# Designing a nanobody against an ABM domain-containing protein

The target is an ABM domain-containing protein from the Terrabacteria group.

Target sequence: MRRMIARVWRGWASAEKADDYQRHYESDVAEHLRQVPGFRGARLLRRQDGDEVTFTSVTFFASMDDVRGFAGDDPEQAVLEDGARRALTRWEDRVAHHEVAVDLLL

Starting nanobody, numbered sequentially along the chain: DVQLVESGGGLVQPGGSLRLSCAASGFTFSDYTMGWFRQAPGKEREFIGAIYRNTDYTYYADSEQGRFTISRDNSKNTLYLQMNSLRPEDTAVYYCAKNKDKGGPLVFLSYYAYWGQGTLVTVSS

Modelled complex:
Amino acid sequence: MRRMIARVWRGWASAEKADDYQRHYESDVAEHLRQVPGFRGARLLRRQDGDEVTFTSVTFFASMDDVRGFAGDDPEQAVLEDGARRALTRWEDRVAHHEVAVDLLL
Amino acid sequence: DVQLVESGGGLVQPGGSLRLSCAASGFTFSDYTMGWFRQAPGKEREFIGAIYRNTDYTYYADSEQGRFTISRDNSKNTLYLQMNSLRPEDTAVYYCAKNKDKGGPLVFLSYYAYWGQGTLVTVSS
């Protein structure tokens, strides 16, 4: 009955710093996400766009309350730690949230 | 100077109840999200729950939902943790904490700037 929430956000890194961002995500961000009670999974997508790498973060939560547990009382504000600020050249100021309308997993 | 002082800890039997208090000073209490954390022997500090600034809205760790209730009295600058149905695994030092941003993330230790000294809760037969 209750649909999961997908939190979608984008950041961009130079080609030489892209792996630094990915390592930050794999360690620091992942560790923090696992501490959120309603965390339900995540995907970090990357694509080379010329001299730049585009990262798309798709993070799943059981509810908007769980999103606020992760992000604070303004859930659309991005959560950026120093590792992300050092590795990314720019990022979206606001974070989009969606209900997962269709969930097809194999 | 920001100060947080926990009190109300002690020895309690399994199934019992205990209410912890956290007296706060040195900041505008109602403007900040406040949290409760605990640290069992040999373990890292873990999130119990938090109360948002300027509201009675609360958020709890999954395992604690329904047993613990966080409240605040802004007129007394005091944060409370009511703990019911206590279990031996609840044995820990309990800390209150002030979020470093007024409405920052609730769950993570790194987003809390000031901590009390802790109050020990022992749940034992």

Every structure and outcome described here is a computed prediction, and none comes from an experiment.

## The CDR3 loop

Q: The first mutant changes binder Tyr111 to Arg. The tyrosine only grazes target Val79, Leu80 and Glu81. Is this replacement likely to hurt the interaction?

A: No, the predicted interaction stays about the same. Arg111 forms a salt bridge with target Glu81, but the attraction may only just repay the cost of drawing two charged groups out of water. The starting design remains the parent, the design on which the next mutant is built.

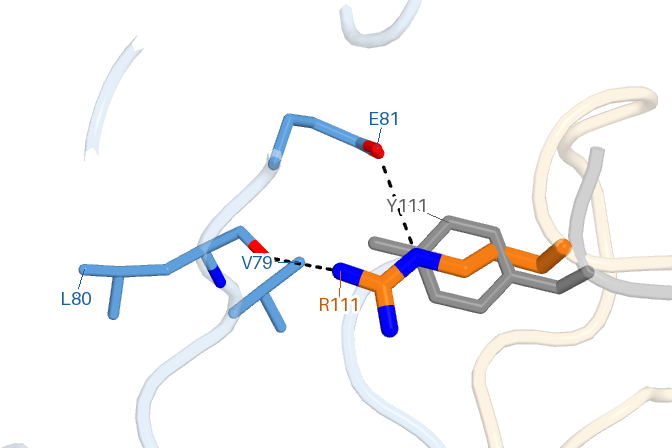
Binder Tyr111 to Arg, with the old side chain in gray, the new one in orange, and target Val79, Leu80 and Glu81 in blue. Each close-up shows one of several predicted models, with close polar atoms joined by dashes; some don't hold up in repeat predictions, and the text doesn't count them.

Q: Binder Pro105 rests against target Phe70 and Ala71. Does changing Pro105 to Ser weaken or strengthen the association?

A: It is predicted to do neither, and the parent is kept. The mutant cannot be placed reliably on the target, so its contacts are unknown. A small residue may be tolerated here, though that reading is tentative.

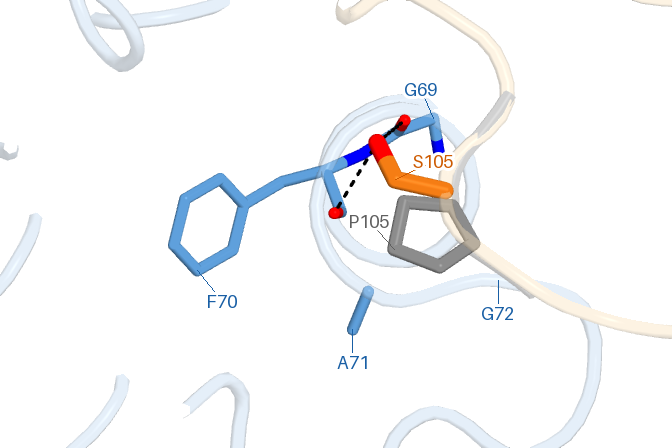
Binder Pro105 to Ser, beside target Gly69, Phe70, Ala71 and Gly72.

Q: The same proline, lying against target Phe70 and Ala71, now gives way to a larger hydrophobic residue. Does binder Pro105 to Ile sacrifice binding strength?

A: Yes, predicted strength drops, so the proline stays. No dependable bound structure emerges. One possibility is that the branched isoleucine is too bulky for a space that accepts proline or serine.

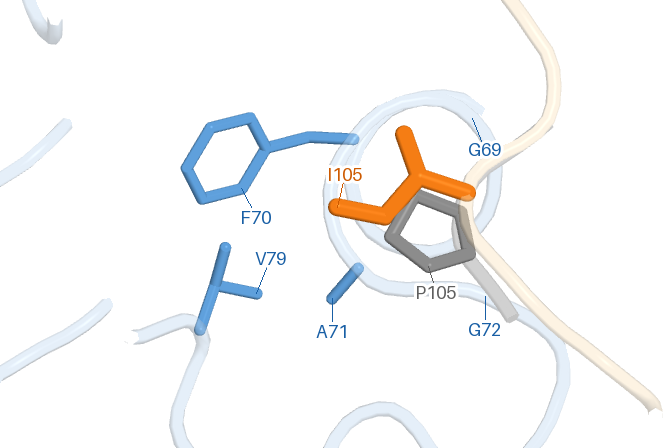
Binder Pro105 to Ile, with target Gly69 through Gly72 and Val79.

## CDR2 and CDR3 around target Arg68 to Asp73

Q: This mutant combines binder Tyr52 to Lys in CDR2 with Gly103 to Ser in CDR3. The tyrosine leans on target Arg68, and the glycine shares a backbone hydrogen bond with target Asp73. If built, would it beat the parent?

A: Probably not; it is predicted to fall short, and neither replacement is kept. Its binding geometry is uncertain. Lysine might be repelled by target Arg68, or serine might disturb a backbone shape that suits glycine, but the two effects cannot be separated.

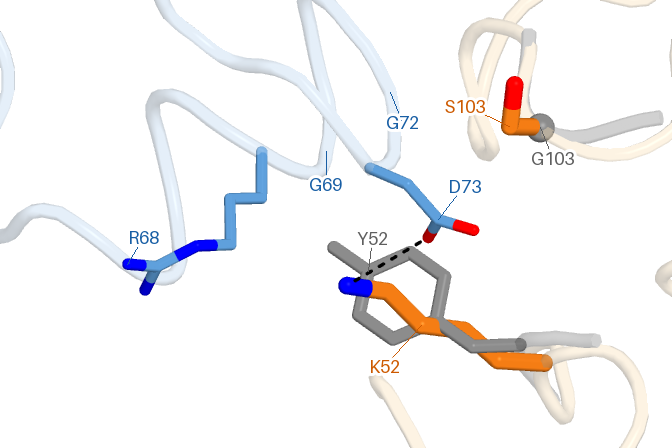
Binder Tyr52 to Lys and Gly103 to Ser, with target Arg68, Gly69, Gly72 and Asp73.

Q: Binder Leu106, in CDR3, lies against target Arg68 and Gly69, and its backbone hydrogen bonds to that of Gly69. Can I order Leu106 to Asp without worrying about losing binding?

A: No, binding is expected to drop, and leucine stays. There is no trustworthy structure to inspect. Although target Arg68 offers a positive charge nearby, aspartate probably cannot replace the nonpolar cover that leucine gives this patch.

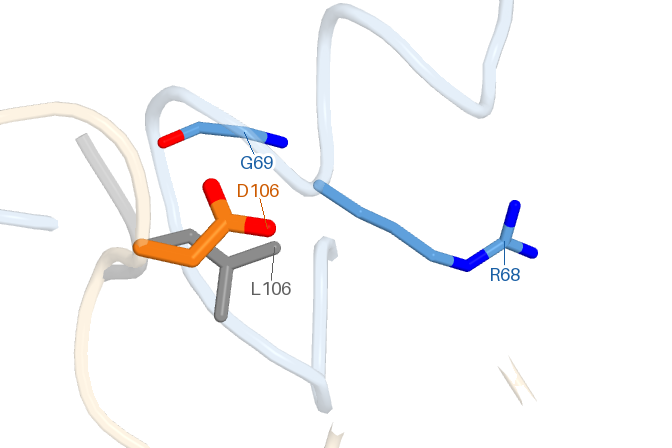
Binder Leu106 to Asp, next to target Arg68 and Gly69.

## The helices at target His32 and Asp65

Q: Binder Tyr57, in CDR2, has no lasting target contact, and binder Ser110, in CDR3, just brushes target His32. Is changing Tyr57 to Phe together with Ser110 to Asp likely to hurt the interaction?

A: No, it is predicted to help, and this mutant becomes the parent. Phe57 settles against target Asp65, and Asp110 hydrogen bonds to target His32. The backbone of binder Leu109 also gains a hydrogen bond to target Gln35, while binder Pro105 loses touch with target Ala71. Shedding the hydroxyl may let the ring sit closer, and a carboxylate is a good partner for histidine, but either replacement could be responsible.

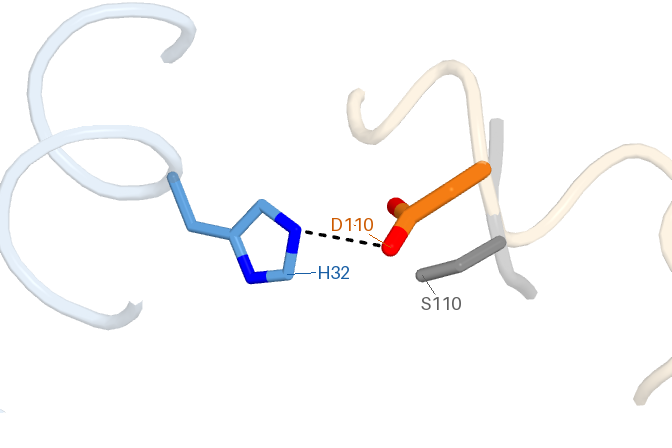
Binder Ser110 to Asp, beside target His32.

## Along the two loops

Q: In the new parent, binder Pro105 still contacts target Phe70. Does Pro105 to Leu weaken or strengthen the association?

A: It weakens the modelled association, and the parent stands. The mutant has no reliable placement. With isoleucine and leucine both unfavorable and serine about neutral, limited room is a plausible explanation.

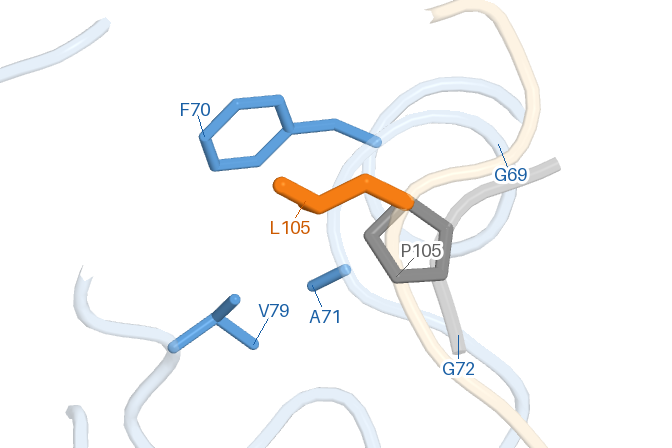
Binder Pro105 to Leu, with target Gly69 through Gly72 and Val79.

Q: Binder Ala113, late in CDR3, makes no consistent contact with the target. Does Ala113 to Asp sacrifice binding strength?

A: No, predicted strength is roughly preserved, and the replacement is not carried forward. The aspartate finds no steady partner on the target either. Elsewhere, binder Tyr111 gains a hydrogen bond to target Glu81 and binder framework residue Asp62 loses contact with target Pro37, shifts that may offset each other.

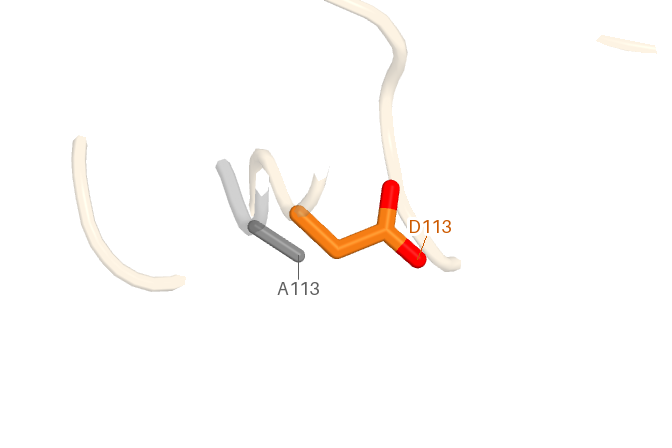
Binder Ala113 to Asp, with no target residue near enough to be drawn.

Q: Binder Thr55, in CDR2, also lacks a steady target contact. If Thr55 to Gly were built, would it beat the parent?

A: Most likely, yes. Predicted binding improves, and Gly55 joins the parent. The glycine has no lasting target contact, but CDR3 gains some: binder Pro105 meets target Val79, binder Leu106 meets target Gly72, and binder Tyr111 hydrogen bonds to target Glu81. Glycine allows backbone angles that threonine resists, so it may relax CDR2 and help both loops settle. The local contacts do not explain the gain.

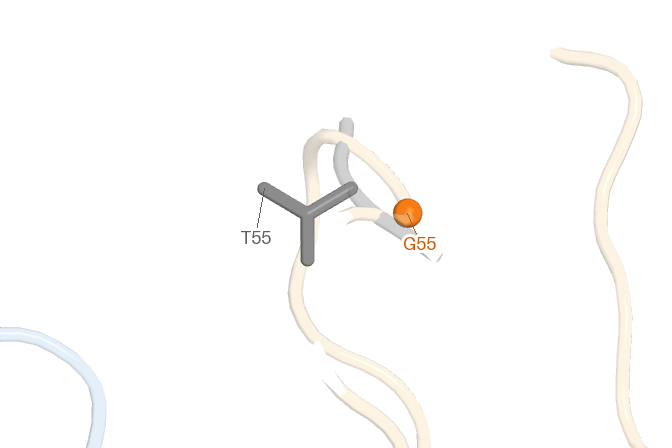
Binder Thr55 to Gly, with no target residue close enough to appear.

## The patch around target Gly72

Q: In this parent, binder Tyr52 lies against target Gly72 and Asp73 and hydrogen bonds to the Gly72 backbone. Can I order Tyr52 to Asn without worrying about losing binding?

A: Yes, predicted binding improves greatly, and this mutant becomes the parent. Asn52 only skims target Arg68 and Asp73, so direct contacts do not account for the improvement. Perhaps the large ring crowds this part of the interface, and a small neutral side chain lets its neighbors fit better.

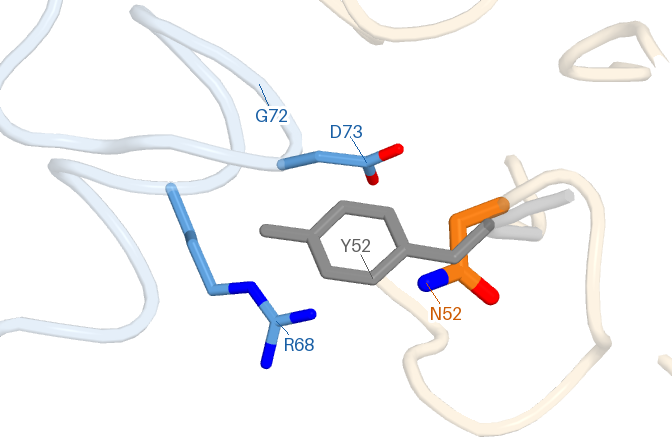
Binder Tyr52 to Asn, with target Arg68, Gly72 and Asp73.

Q: Binder Leu106 now covers target Gly69 and Gly72 while keeping its backbone hydrogen bond to Gly69. Is Leu106 to Thr likely to hurt the interaction?

A: Yes, the computed interaction suffers, and leucine is retained. Threonine keeps the backbone bond and adds a hydrogen bond to the backbone of target Gly69, but the packing is lost. Together with the aspartate result, this suggests that the position needs nonpolar bulk over the target's glycines.

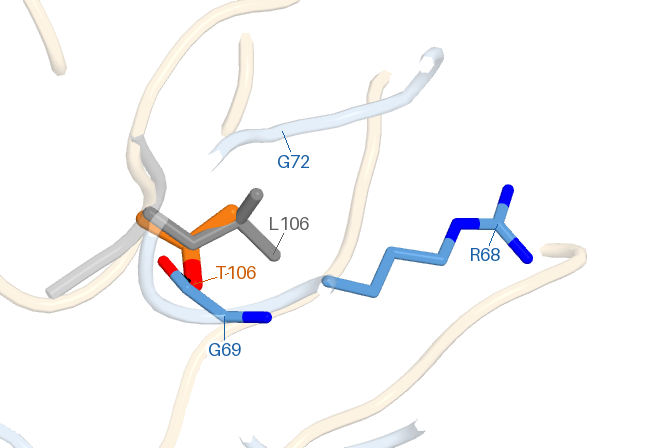
Binder Leu106 to Thr, with target Arg68, Gly69 and Gly72.

## CDR2 along target Asp65 to Asp73

Q: Binder Phe57 rests on target Asp65 and Arg68. Binder Tyr59 sits against target Pro37, Asp65, Asp66 and Gly69, with hydrogen bonds to Asp66 and the backbone of target Gly38. Does Phe57 to Tyr plus Tyr59 to Asn weaken or strengthen the association?

A: It sharply weakens the predicted association, and both replacements are dropped. Tyr57 keeps only the contact with target Arg68, while Asn59 hardly reaches the old partners and loses the hydrogen bonds. Binder Pro105 slips off target Val79, although binder Val107 gains a backbone hydrogen bond with target Gly69. Losing the ring at position 59 is a likely cause, but this pair cannot establish it.

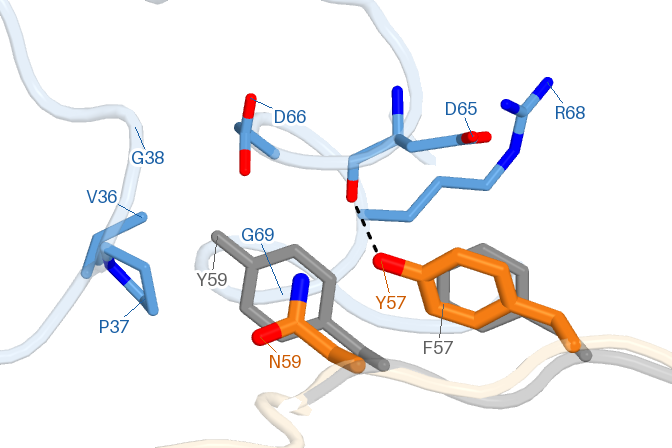
Binder Phe57 to Tyr and Tyr59 to Asn, with target residues including Pro37, Gly38, Asp65, Asp66 and Arg68.

Q: Binder Asn52 makes only glancing contact with target Arg68 and Asp73. Does Asn52 to Phe sacrifice binding strength?

A: Yes, modelled strength falls, so asparagine stays. The ring presses against target Arg68, Gly72 and Asp73, and binder Val107 gains a backbone hydrogen bond with target Gly69. Both aromatic residues tried here touch more of the target than asparagine yet fare worse, which is consistent with crowding.

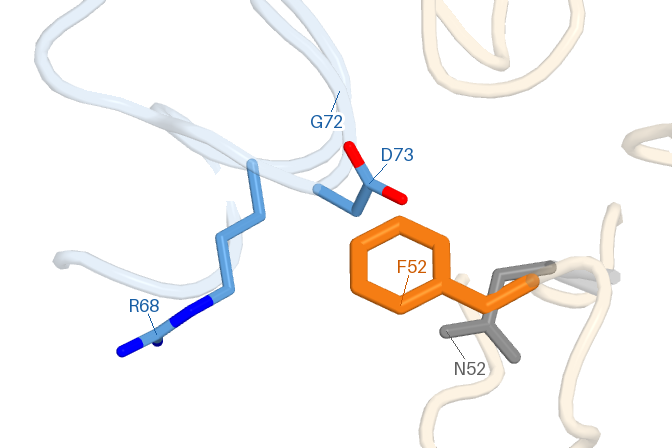
Binder Asn52 to Phe, with target Arg68, Gly72 and Asp73.

Q: Another mutant pairs binder Asn52 to Glu with Gly103 to Asn. In the parent, Asn52 brushes target Arg68 and Asp73, and Gly103 bonds to Asp73 backbone to backbone. Would this mutant beat the parent?

A: Probably not; it is expected to bind less well, and the parent is unchanged. Glu52 forms a salt bridge with target Arg68 but also lies against the negative Asp73. Asn103 keeps the backbone bond and adds contact with that same aspartate. Charge repulsion may outweigh the salt bridge, though losing the glycine could also contribute.

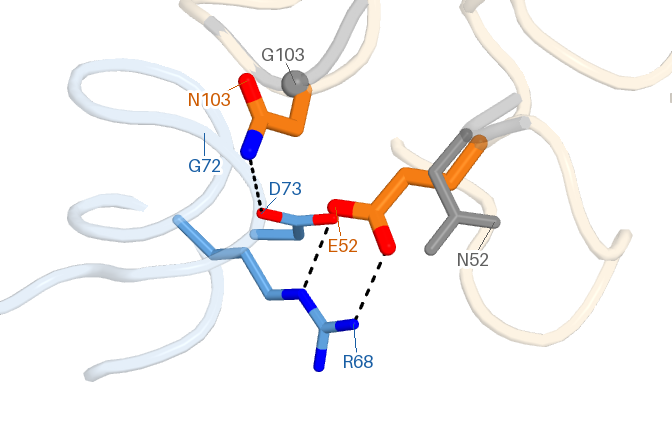
Binder Asn52 to Glu and Gly103 to Asn, with target Arg68, Gly72 and Asp73.

Q: The ring of binder Phe57 spans target Asp65 and Arg68. Can I order Phe57 to Ala without worrying about losing binding?

A: No, predicted binding drops steeply, and phenylalanine is kept. The mutant yields no convincing bound arrangement. A methyl group is probably too short to cover the nonpolar portions of those two target residues.

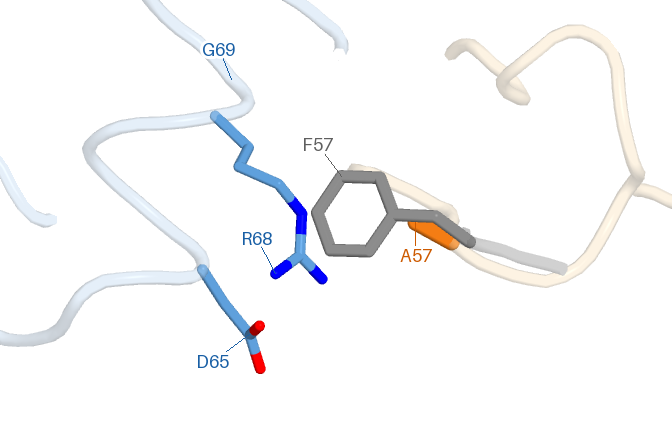
Binder Phe57 to Ala, with target Asp65, Arg68 and Gly69.

## The target loops at Gly72 and Pro37

Q: Binder Gly104, in CDR3, lightly touches target Ala71 and Gly72. Is Gly104 to Tyr likely to hurt the interaction?

A: Yes, it is predicted to hurt a great deal, so glycine stays. The tyrosine reaches target Val79, and binder Asn52 gains a hydrogen bond to target Asp73, but binder Tyr111 loses its bond to target Glu81. The loop may need glycine's small size or backbone freedom to lie close to the target.

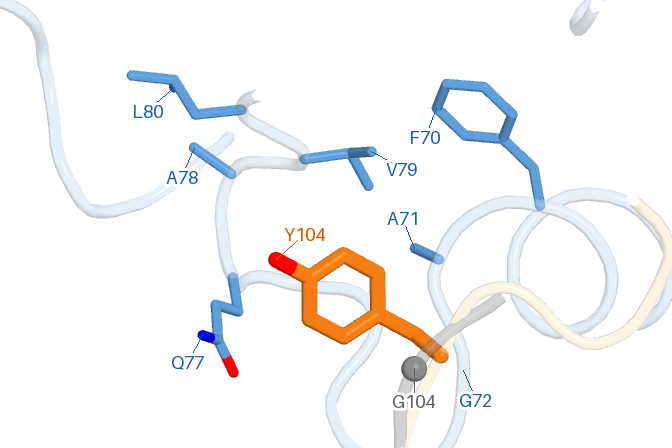
Binder Gly104 to Tyr, with target Phe70 through Gly72 and Gln77 through Leu80.

Q: Binder Tyr59 contacts target Pro37, Asp65, Asp66 and Gly69, and hydrogen bonds to the target at Asp66 and the Gly38 backbone. Does Tyr59 to His weaken or strengthen the association?

A: It greatly weakens the computed association, and the parent is retained. Histidine still meets target Pro37 and Gly69 and bonds to Asp66, but it loses the Gly38 bond and the packing against both aspartates. Hydrogen bonds gained between binder Asn52 and target Asp73, and between binder Val107 and target Gly69, do not compensate. The site seems to need tyrosine's full reach, in keeping with the mutant containing Asn59.

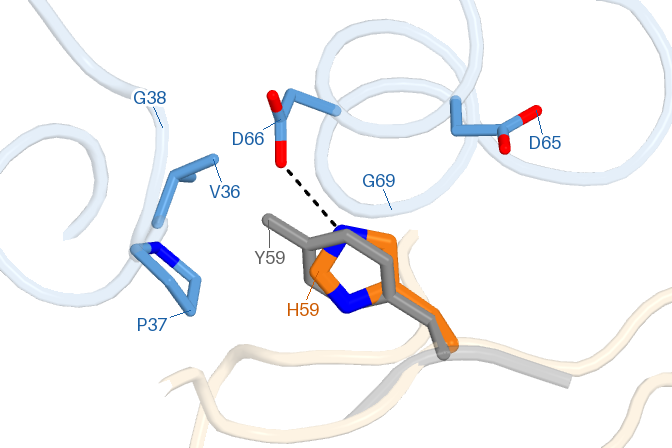
Binder Tyr59 to His, with target Val36, Pro37, Gly38, Asp65, Asp66 and Gly69.

## The interface as a whole

The best design carries Tyr52 to Asn, Thr55 to Gly, Tyr57 to Phe and Ser110 to Asp. It is predicted to bind far better than the starting nanobody, and its interface is modelled with confidence.

Final sequence: DVQLVESGGGLVQPGGSLRLSCAASGFTFSDYTMGWFRQAPGKEREFIGAINRNGDFTYYADSEQGRFTISRDNSKNTLYLQMNSLRPEDTAVYYCAKNKDKGGPLVFLDYYAYWGQGTLVTVSS

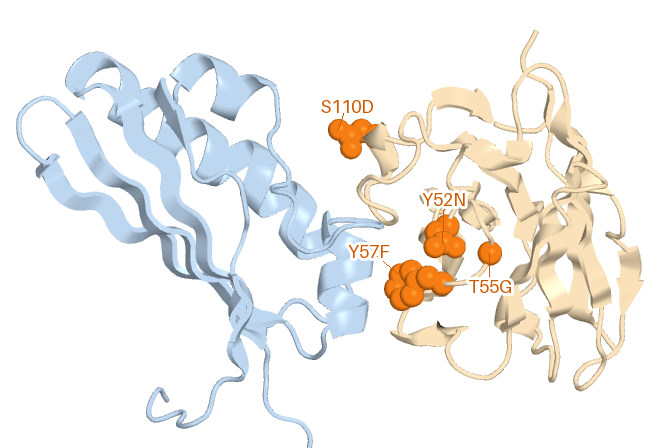
The whole final complex, with the target in pale blue, the binder in pale orange, and side chains that differ from the start as orange spheres.

In the binder's CDR2, the predictions favor two aromatic anchors: Phe57 across target Asp65 and Arg68, and Tyr59 reaching target Pro37, Gly38 and Asp66. Binder Arg53 supplies a salt bridge to target Asp73, though it is never varied. A small neutral asparagine at binder position 52 and a glycine at 55 help despite making little direct contact.

In CDR3, they favor keeping Gly104, a compact residue at 105, and the nonpolar Leu106 over target Gly69 and Gly72. The backbones of binder Gly103, Leu106 and Leu109 hydrogen bond to target Asp73, Gly69 and Gln35, respectively. Binder Val107 and Phe108, also never varied, add packing against target His32, Gln35, Gly69 and Phe70. Binder Asp110 and Tyr111 provide polar partners for target His32 and Glu81, although the benefit of Asp110 is never isolated.

The predictions disfavor aromatic rings at binder positions 52 and 104, bulky aliphatic residues at 105, short polar residues at 106, and smaller side chains at 57 or 59. Charge at 52 is also suspect, but is tried only alongside replacements of Gly103. An added salt bridge or hydrogen bond does not by itself ensure better predicted binding, which seems to depend more on how closely both loops can settle against the target.